Sequence changes in a minibinder against a Thermanaerothrix SCP2 domain

The target is the SCP2 sterol-binding domain-containing protein from Thermanaerothrix.

Target sequence: MSENPTPACFDLVAMLAQRFDPAAARGQEGEIQFFFSGAESGACYLRMTKTACTFHLGEALYPKLTLRVDCDVWKAILRGELTWEKAMMERRFLATGSFPLLAQMPRIFKFG

Starting binder sequence: SLKEAIKLVKEFLEEQKEQAEDPEDKELLQLLIEYADEILEIEENGDEEYSEEDIIEALELVLRIMRIILEKIRRKRQQ

Predicted structure:
Amino acid sequence: MSENPTPACFDLVAMLAQRFDPAAARGQEGEIQFFFSGAESGACYLRMTKTACTFHLGEALYPKLTLRVDCDVWKAILRGELTWEKAMMERRFLATGSFPLLAQMPRIFKFG
Amino acid sequence: SLKEAIKLVKEFLEEQKEQAEDPEDKELLQLLIEYADEILEIEENGDEEYSEEDIIEALELVLRIMRIILEKIRRKRQQ
Repeated sequence: MSENPTPACFDLVAMLAQRFDPAAARGQEGEIQFFFSGAESGACYLRMTKTACTFHLGEALYPKLTLRVDCDVWKAILRGELTWEKAMMERRFLATGSFPLLAQMPRIFKFG
Repeated sequence: SLKEAIKLVKEFLEEQKEQAEDPEDKELLQLLIEYADEILEIEENGDEEYSEEDIIEALELVLRIMRIILEKIRRKRQQ
């Protein structure tokens, strides 16, 4: 049986599920898809409901927002070493789907 | 109105894109124009999913990125 450790980036996404603030999300529902590249790669997503957010491996069928990002870039963003704005200007990630949800993520998931 | 503010930001971005000399700057400004278009479409169609506060927050992100790009362009012109 092949056991790869869960990539640290998946752990960071799962942590966002634990930080989810339903009041901040204002009743939005849907999935946020992540595709990680680089030294740690893979797919996972967050599913938001009106009251909760859960972490899932793999791909959502119709995500509201998709982020394609190098794992090290994701780590830097969550550690506060790189802003959304700077990562976007340096083309360090690609976001497709709901731009308003993208803009809200730091407030909803308490990072920044 | 918020709709008018979004249109003004979009028009300003279009002017800046036209004036930009660096293709990389033009591409990023075009990306911001596309975000502003999405925000405007949501505001115009009255999408129930997004409040006025949601739209303002999205526009503020566009403005923050715009400020950074314009400072970069300004610095290049002062070489």

All structures and effects on binding described here come from computational prediction, not from laboratory measurement.

The first candidate, E24K/L61V, is predicted to stabilize the complex and becomes the current lead. In the binder's third helix, Leu61 lies against the target's Glu85, Phe99 and Ala103; the shorter Val61 keeps Phe99 and Ala103 but exchanges Glu85 for Trp84. Binder residue 24, in the second helix, only grazes the target's Arg91 as either Glu or Lys. A compact side chain may suit the hydrophobic patch around Phe99, although the two changes are not tested separately.

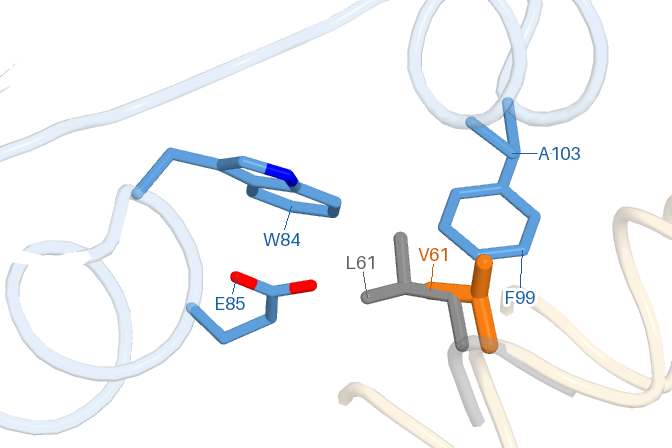
L61V beside the target's Trp84, Glu85, Phe99 and Ala103, with the old side chain in gray, the new one in orange and target residues in blue. Dashes in these pictures mark polar contacts in a single prediction; the text follows the consensus of the predictions, so the two can differ.

With D54K/R64H, predicted affinity falls sharply, and the candidate is dropped. In the lead's third helix, Asp54 forms a salt bridge with the target's Arg26 and a hydrogen bond with Gln104, while Arg64 pairs with the target's Glu85. No reliable binding arrangement emerges for the candidate. Lysine would bring positive charge toward an arginine, and the mostly neutral histidine would replace Arg64 poorly, so either could be responsible.

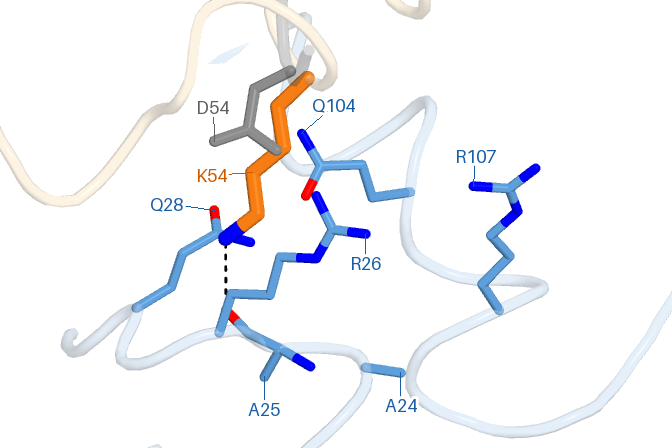
D54K near the target's Arg26, Gln104 and Arg107.

E57D/I65R is predicted to be severely damaging and is rejected. The binder's Glu57 normally pairs with the target's Arg107, and Ile65, further along the same helix, rests on the target's Glu85, Met88 and Met89. The candidate cannot be placed on the target with confidence. Aspartate may be too short for the salt bridge, and arginine would push a long, charged group among the methionines.

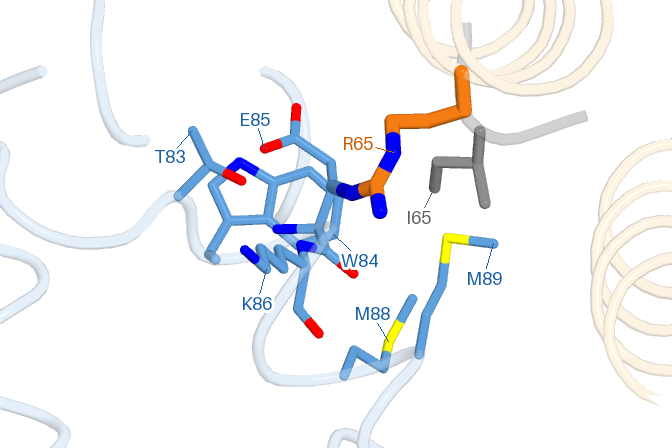
I65R near the target's Glu85, Met88 and Met89.

E38F/S51M is predicted to diminish binding greatly, so the lead stands. From the binder's second helix, Glu38 touches the target's Ser98 and Phe99 and hydrogen-bonds to the Phe99 backbone. Phe38 lies against Gly97, Ser98 and Pro100 but cannot form that bond, which may leave a backbone polar group unsatisfied. Binder loop residue 51 hardly reaches the target's Arg26 before or after the change, though its contribution cannot be excluded.

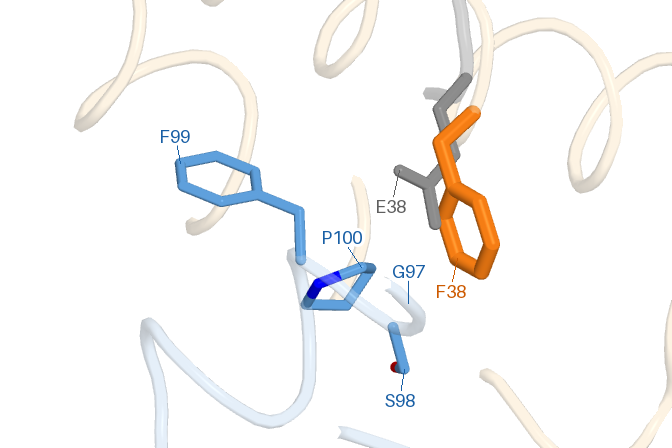
E38F beside the target's Gly97, Ser98, Phe99 and Pro100.

The L28Y/Y50A candidate is predicted to destabilize the complex heavily and is discarded. In the lead, Leu28 of the second helix meets the target's Met89, while Tyr50, in a loop, hydrogen-bonds to the target's Ser98 and covers Pro100. The candidate's position on the target is uncertain. Alanine removes both the ring and the hydroxyl at position 50, and tyrosine may be too bulky at position 28.

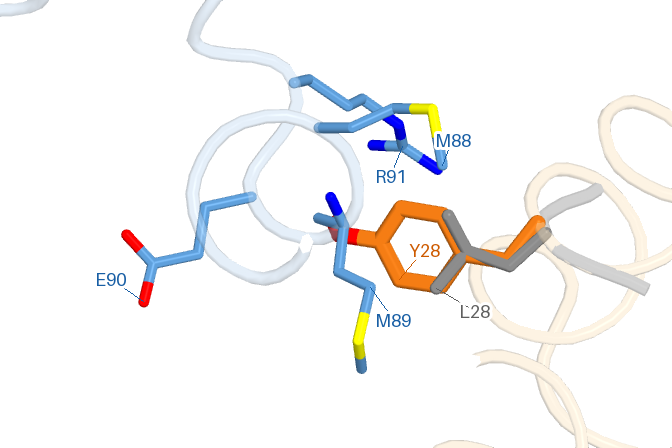
L28Y near the target's Met88, Met89 and Arg91.

E38Q alone is predicted to be tolerated, with no clear gain, and is not retained. The binder's Gln38 gives up the glutamate's packing against the target's Ser98 and Phe99, but keeps a hydrogen bond to the Phe99 backbone and adds one to that of Gly97. An amide can both donate and accept hydrogen bonds, and the result suggests that this position does not need a charge.

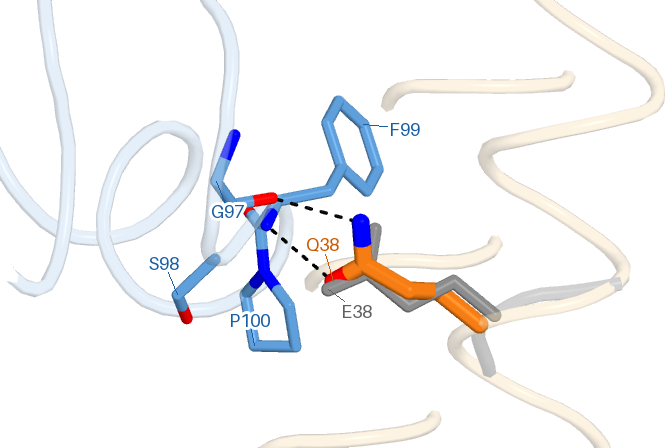
E38Q beside the target's Gly97, Ser98 and Phe99.

Predicted affinity falls with D54Q, and the lead keeps Asp54. The binder's Gln54 still hydrogen-bonds to the target's Gln104 and touches both that residue and Arg26, while the binder's Glu57 also comes to rest on Gln104. The salt bridge to Arg26 is gone, however. The added packing apparently does not compensate for losing a negative charge beside the target's arginines.

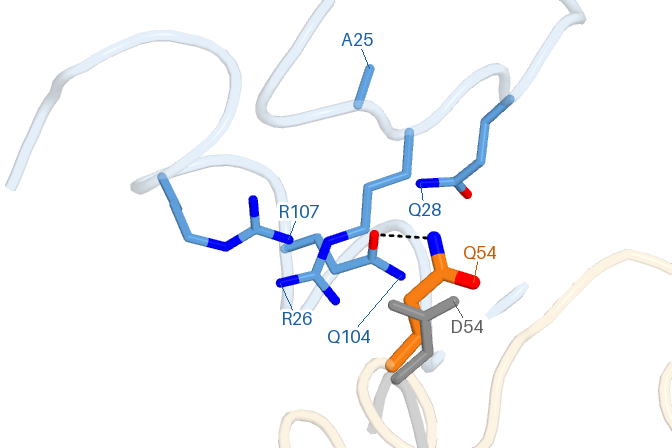
D54Q near the target's Arg26, Gln104 and Arg107.

Y35I/E38Q is predicted to boost binding and becomes the current lead. In the binder's second helix, Tyr35 spans the target's Met88 and Phe99, whereas Ile35 contacts only Phe99; the binder's Ile65 also leaves Met88. Gln38 again bonds to the target backbone at Gly97 and Phe99. Since E38Q alone makes little difference, the gain probably comes from Y35I, by itself or in concert with Gln38. A smaller aliphatic side chain may fit more easily against Phe99.

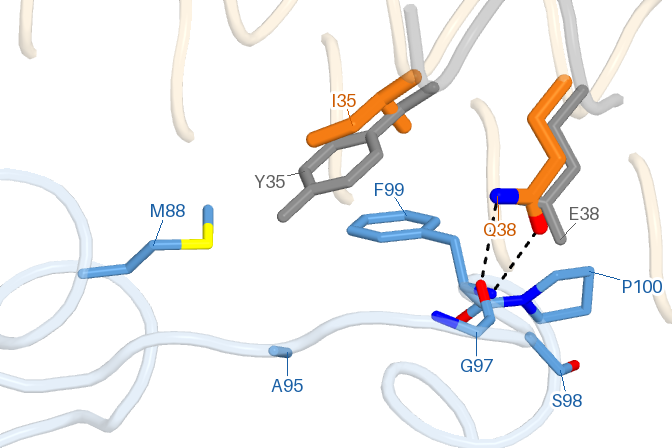
Y35I/E38Q near the target's Met88, Gly97 and Phe99.

V61W is predicted to be highly damaging and is not adopted. The binder's Val61 sits on the target's Trp84, Phe99 and Ala103. Trp61 extends to Glu85, Met88 and Leu102 but loses Phe99. New contacts appear elsewhere, including a salt bridge from the binder's Glu57 to the target's Arg26, yet the binder's Ala58 separates from Phe99 and its Tyr50 from the target's Gln28. The large ring seems to disturb the surrounding fit.

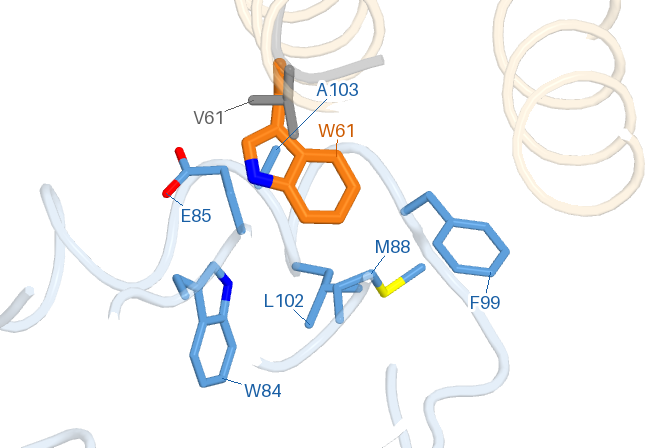
V61W among the target's Trp84, Glu85, Met88, Phe99, Leu102 and Ala103.

For Y50E/D54E, predicted affinity falls steeply, leaving the lead in place. The binder's Tyr50 hydrogen-bonds to the target's Gln28 and Ser98 and lies against Gln28 and Pro100, while Asp54 engages the target's Arg26 and Gln104. No dependable model of the new complex is obtained. D54E preserves the charge, so the likelier cause is the replacement of an aromatic ring by a carboxylate at position 50.

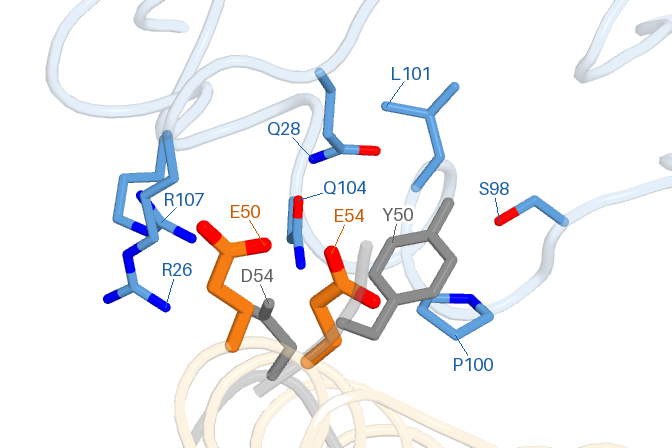
Y50E/D54E, overlaid on the earlier design's pose, near the target's Arg26, Gln28, Ser98, Pro100 and Gln104.

E49Y/V62A is predicted to destabilize the complex substantially and is set aside. In the binder's loop, Glu49 touches the target's Gln28 and pairs with Lys64; Tyr49 rests on Gly27 and Gln28 without the salt bridge. In the third helix, Ala62 still meets the target's Phe99, as Val62 does, and the binder's Ile65 now reaches it too. The missing ion pair, thinner packing at position 62, or both could explain the loss.

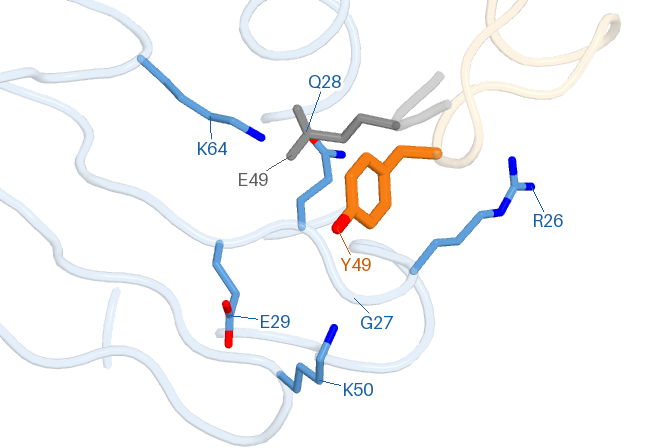
E49Y near the target's Gly27, Gln28 and Lys64.

I69L is predicted to be advantageous and gives the new current lead. Either side chain at this position in the binder's third helix contacts the target's Met89, but with Leu69 the binder's Ile65 also reaches the target's Trp84. Leucine branches further from the backbone and favors helices more than isoleucine does, which may let this stretch settle more closely on the target.

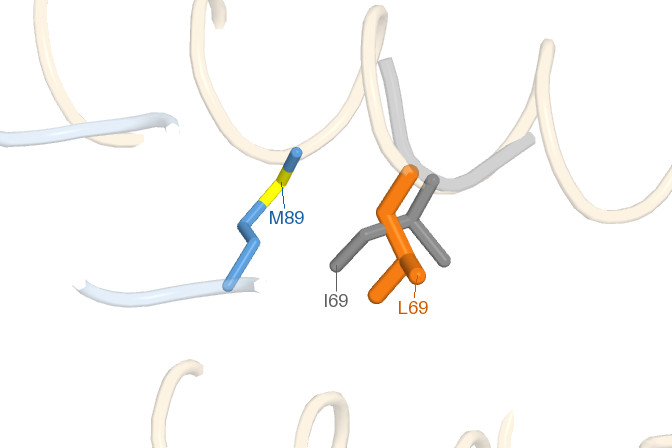
I69L beside the target's Met89.

I39L leaves predicted affinity essentially unchanged and is not carried forward. In the binder's second helix, Ile39 touches the target's Phe99, whereas Leu39 touches the adjacent Pro100. One hydrophobic contact seems to substitute for the other.

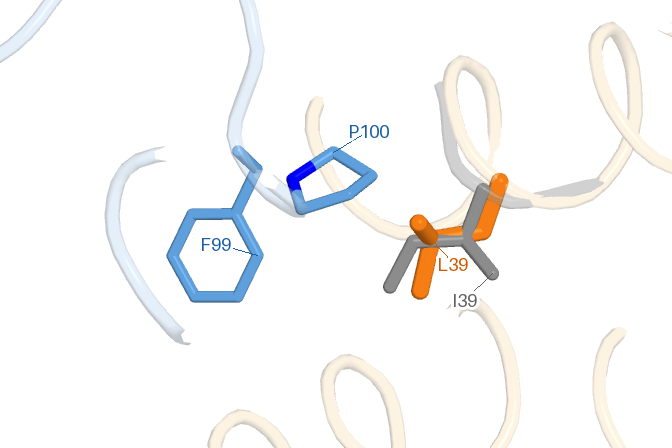
I39L beside the target's Phe99 and Pro100.

Q78N is predicted to be neutral, and the lead retains Gln78. This position, at the end of the binder's third helix, makes no persistent contact with the target as either amide, consistent with the lack of effect.

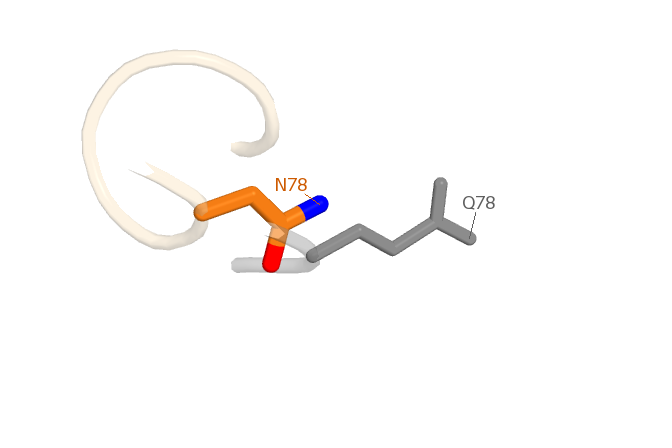
Q78N, with no target residue close enough to be drawn.

The S51M/E57Q candidate is predicted to diminish binding markedly and is rejected. The binder's Met51 now lies against the target's Arg26, which Ser51 only brushes. Gln57 trades the glutamate's salt bridge with the target's Arg107 for a hydrogen bond to the Ala103 backbone. The binder's Tyr50 also loses the target's Gln28, and Ile39 loses Phe99. The missing charge is a plausible cause, but S51M is also present in the poorly performing E38F/S51M and may disturb the loop.

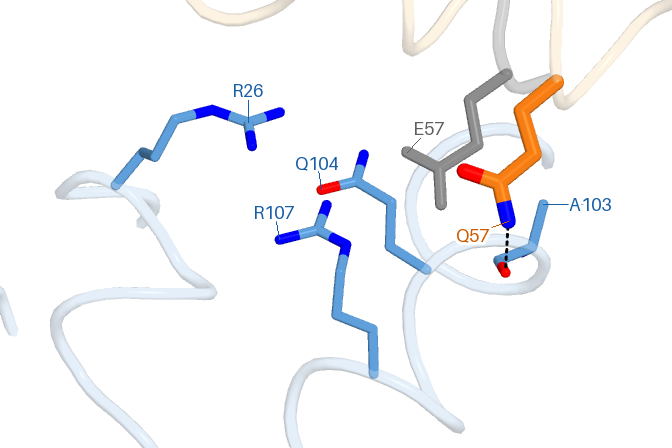
E57Q near the target's Arg26, Ala103 and Arg107.

Predicted affinity rises with K72M, which becomes the current lead. Late in the binder's third helix, Lys72 scarcely reaches the target's Met89, whereas Met72 packs against it. The binder's Ile68 gains contacts with the target's Glu85 and Lys86, and Ile65 gains Phe99. A flexible, uncharged side chain probably extends the hydrophobic cover over Met89 and helps seat the helix.

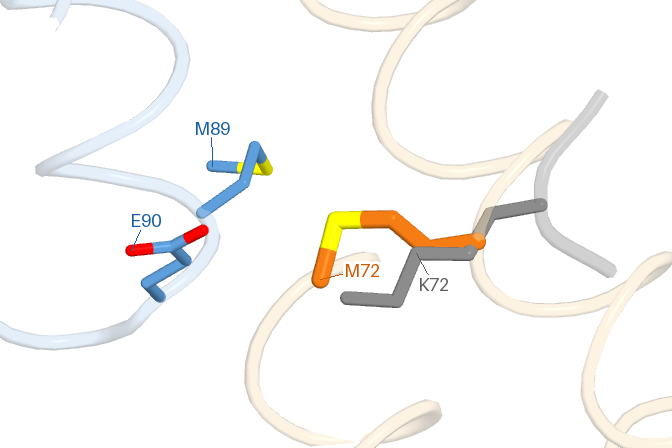
K72M near the target's Met89 and Glu90.

I35R/V61F is predicted to destabilize the complex severely and is discarded. The binder's Arg35 keeps the isoleucine's contact with the target's Phe99, adds Met88 and hydrogen-bonds to the Ala95 backbone. Phe61 keeps the valine's partners and adds the target's Glu85 and Met88. Despite these and other gains, the binder's Gln38 loses its bond to the Phe99 backbone, and Tyr50 again leaves the target's Gln28. The resemblance to V61W suggests crowding at position 61, though a charge beside Phe99 may also be costly.

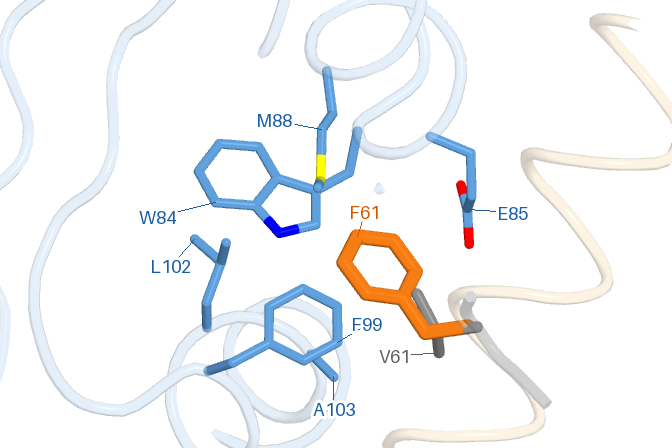
V61F among the target's Trp84, Glu85, Met88, Phe99 and Ala103.

D54E alone is predicted to be tolerated without improvement, so Asp54 stays. The binder's Glu54 touches the target's Gln104 but makes neither the aspartate's hydrogen bond to it nor the salt bridge to Arg26. Set against D54Q, this suggests that negative charge in the area matters more than a particular pairing. It also points to Y50E as the main liability in Y50E/D54E, although that candidate derives from an earlier lead.

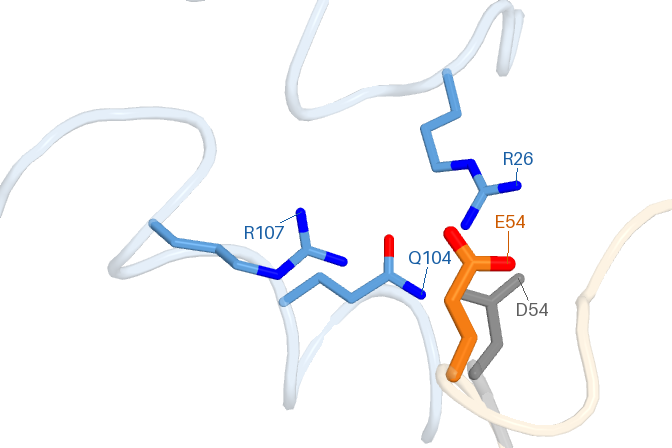
D54E near the target's Arg26, Gln104 and Arg107.

L28E/I68F is predicted to be very damaging and is not kept. The binder's Leu28 rests on the target's Met89 and Arg91, whereas Glu28 finds no stable partner. Phe68 retains Met89 but loses the isoleucine's contacts with the target's Glu85 and Lys86. The binder shifts as a whole: its Ile35 moves from the target's Phe99 to Met89, Leu31 leaves the target's Met88, and Glu27 no longer pairs with Arg91. Either the new charge or the larger ring could dislodge it from the Met89 surface.

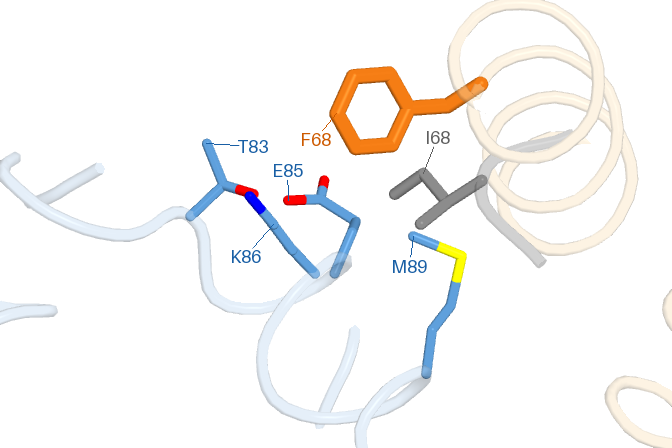
I68F near the target's Glu85, Lys86 and Met89.

The best design overall is the K72M candidate, which carries E24K/Y35I/E38Q/L61V/I69L/K72M. Its predicted affinity is far higher than that of the starting binder, and its interface is modelled with confidence.

Final binder sequence: SLKEAIKLVKEFLEEQKEQAEDPKDKELLQLLIEIADQILEIEENGDEEYSEEDIIEALEVVLRIMRILLEMIRRKRQQ

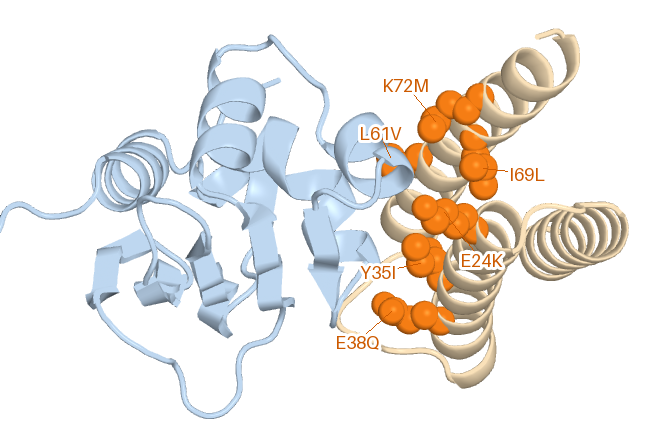
The whole final complex, with the target in pale blue, the binder in pale orange and the side chains that differ from the start as orange spheres.

The predictions favor compact hydrophobic side chains around the target's Trp84, Phe99, Pro100 and Ala103. The binder supplies Ile35, Ile39, Ile42, Ala58, Val61, Val62 and Ile65, with leucine an acceptable alternative at position 39. The target's Met88 and Met89 are best covered by nonaromatic hydrophobic residues: Leu31 on the former, and Leu28, Ile65, Ile68, Leu69 and Met72 on the latter.

Around this core, the predictions favor glutamine or glutamate at binder position 38 to bond with the target backbone, tyrosine at 50 against the target's Gln28, Ser98 and Pro100, and an acidic residue at 54 near the target's Arg26. The best design also pairs its Glu27, Glu49, Glu57 and Arg64 with the target's Arg91, Lys64, Arg107 and Glu85, respectively, although none of these is tested alone.

The clearest things to avoid are a large ring at binder position 61 and loss of the negative charge at 54. Evidence from paired changes also argues against replacing Tyr50, placing methionine at 51, breaking the outer salt bridges, or putting charged or aromatic residues into the hydrophobic patches. Extra contacts from a bigger side chain do not assure higher predicted affinity, particularly when neighboring residues lose their own.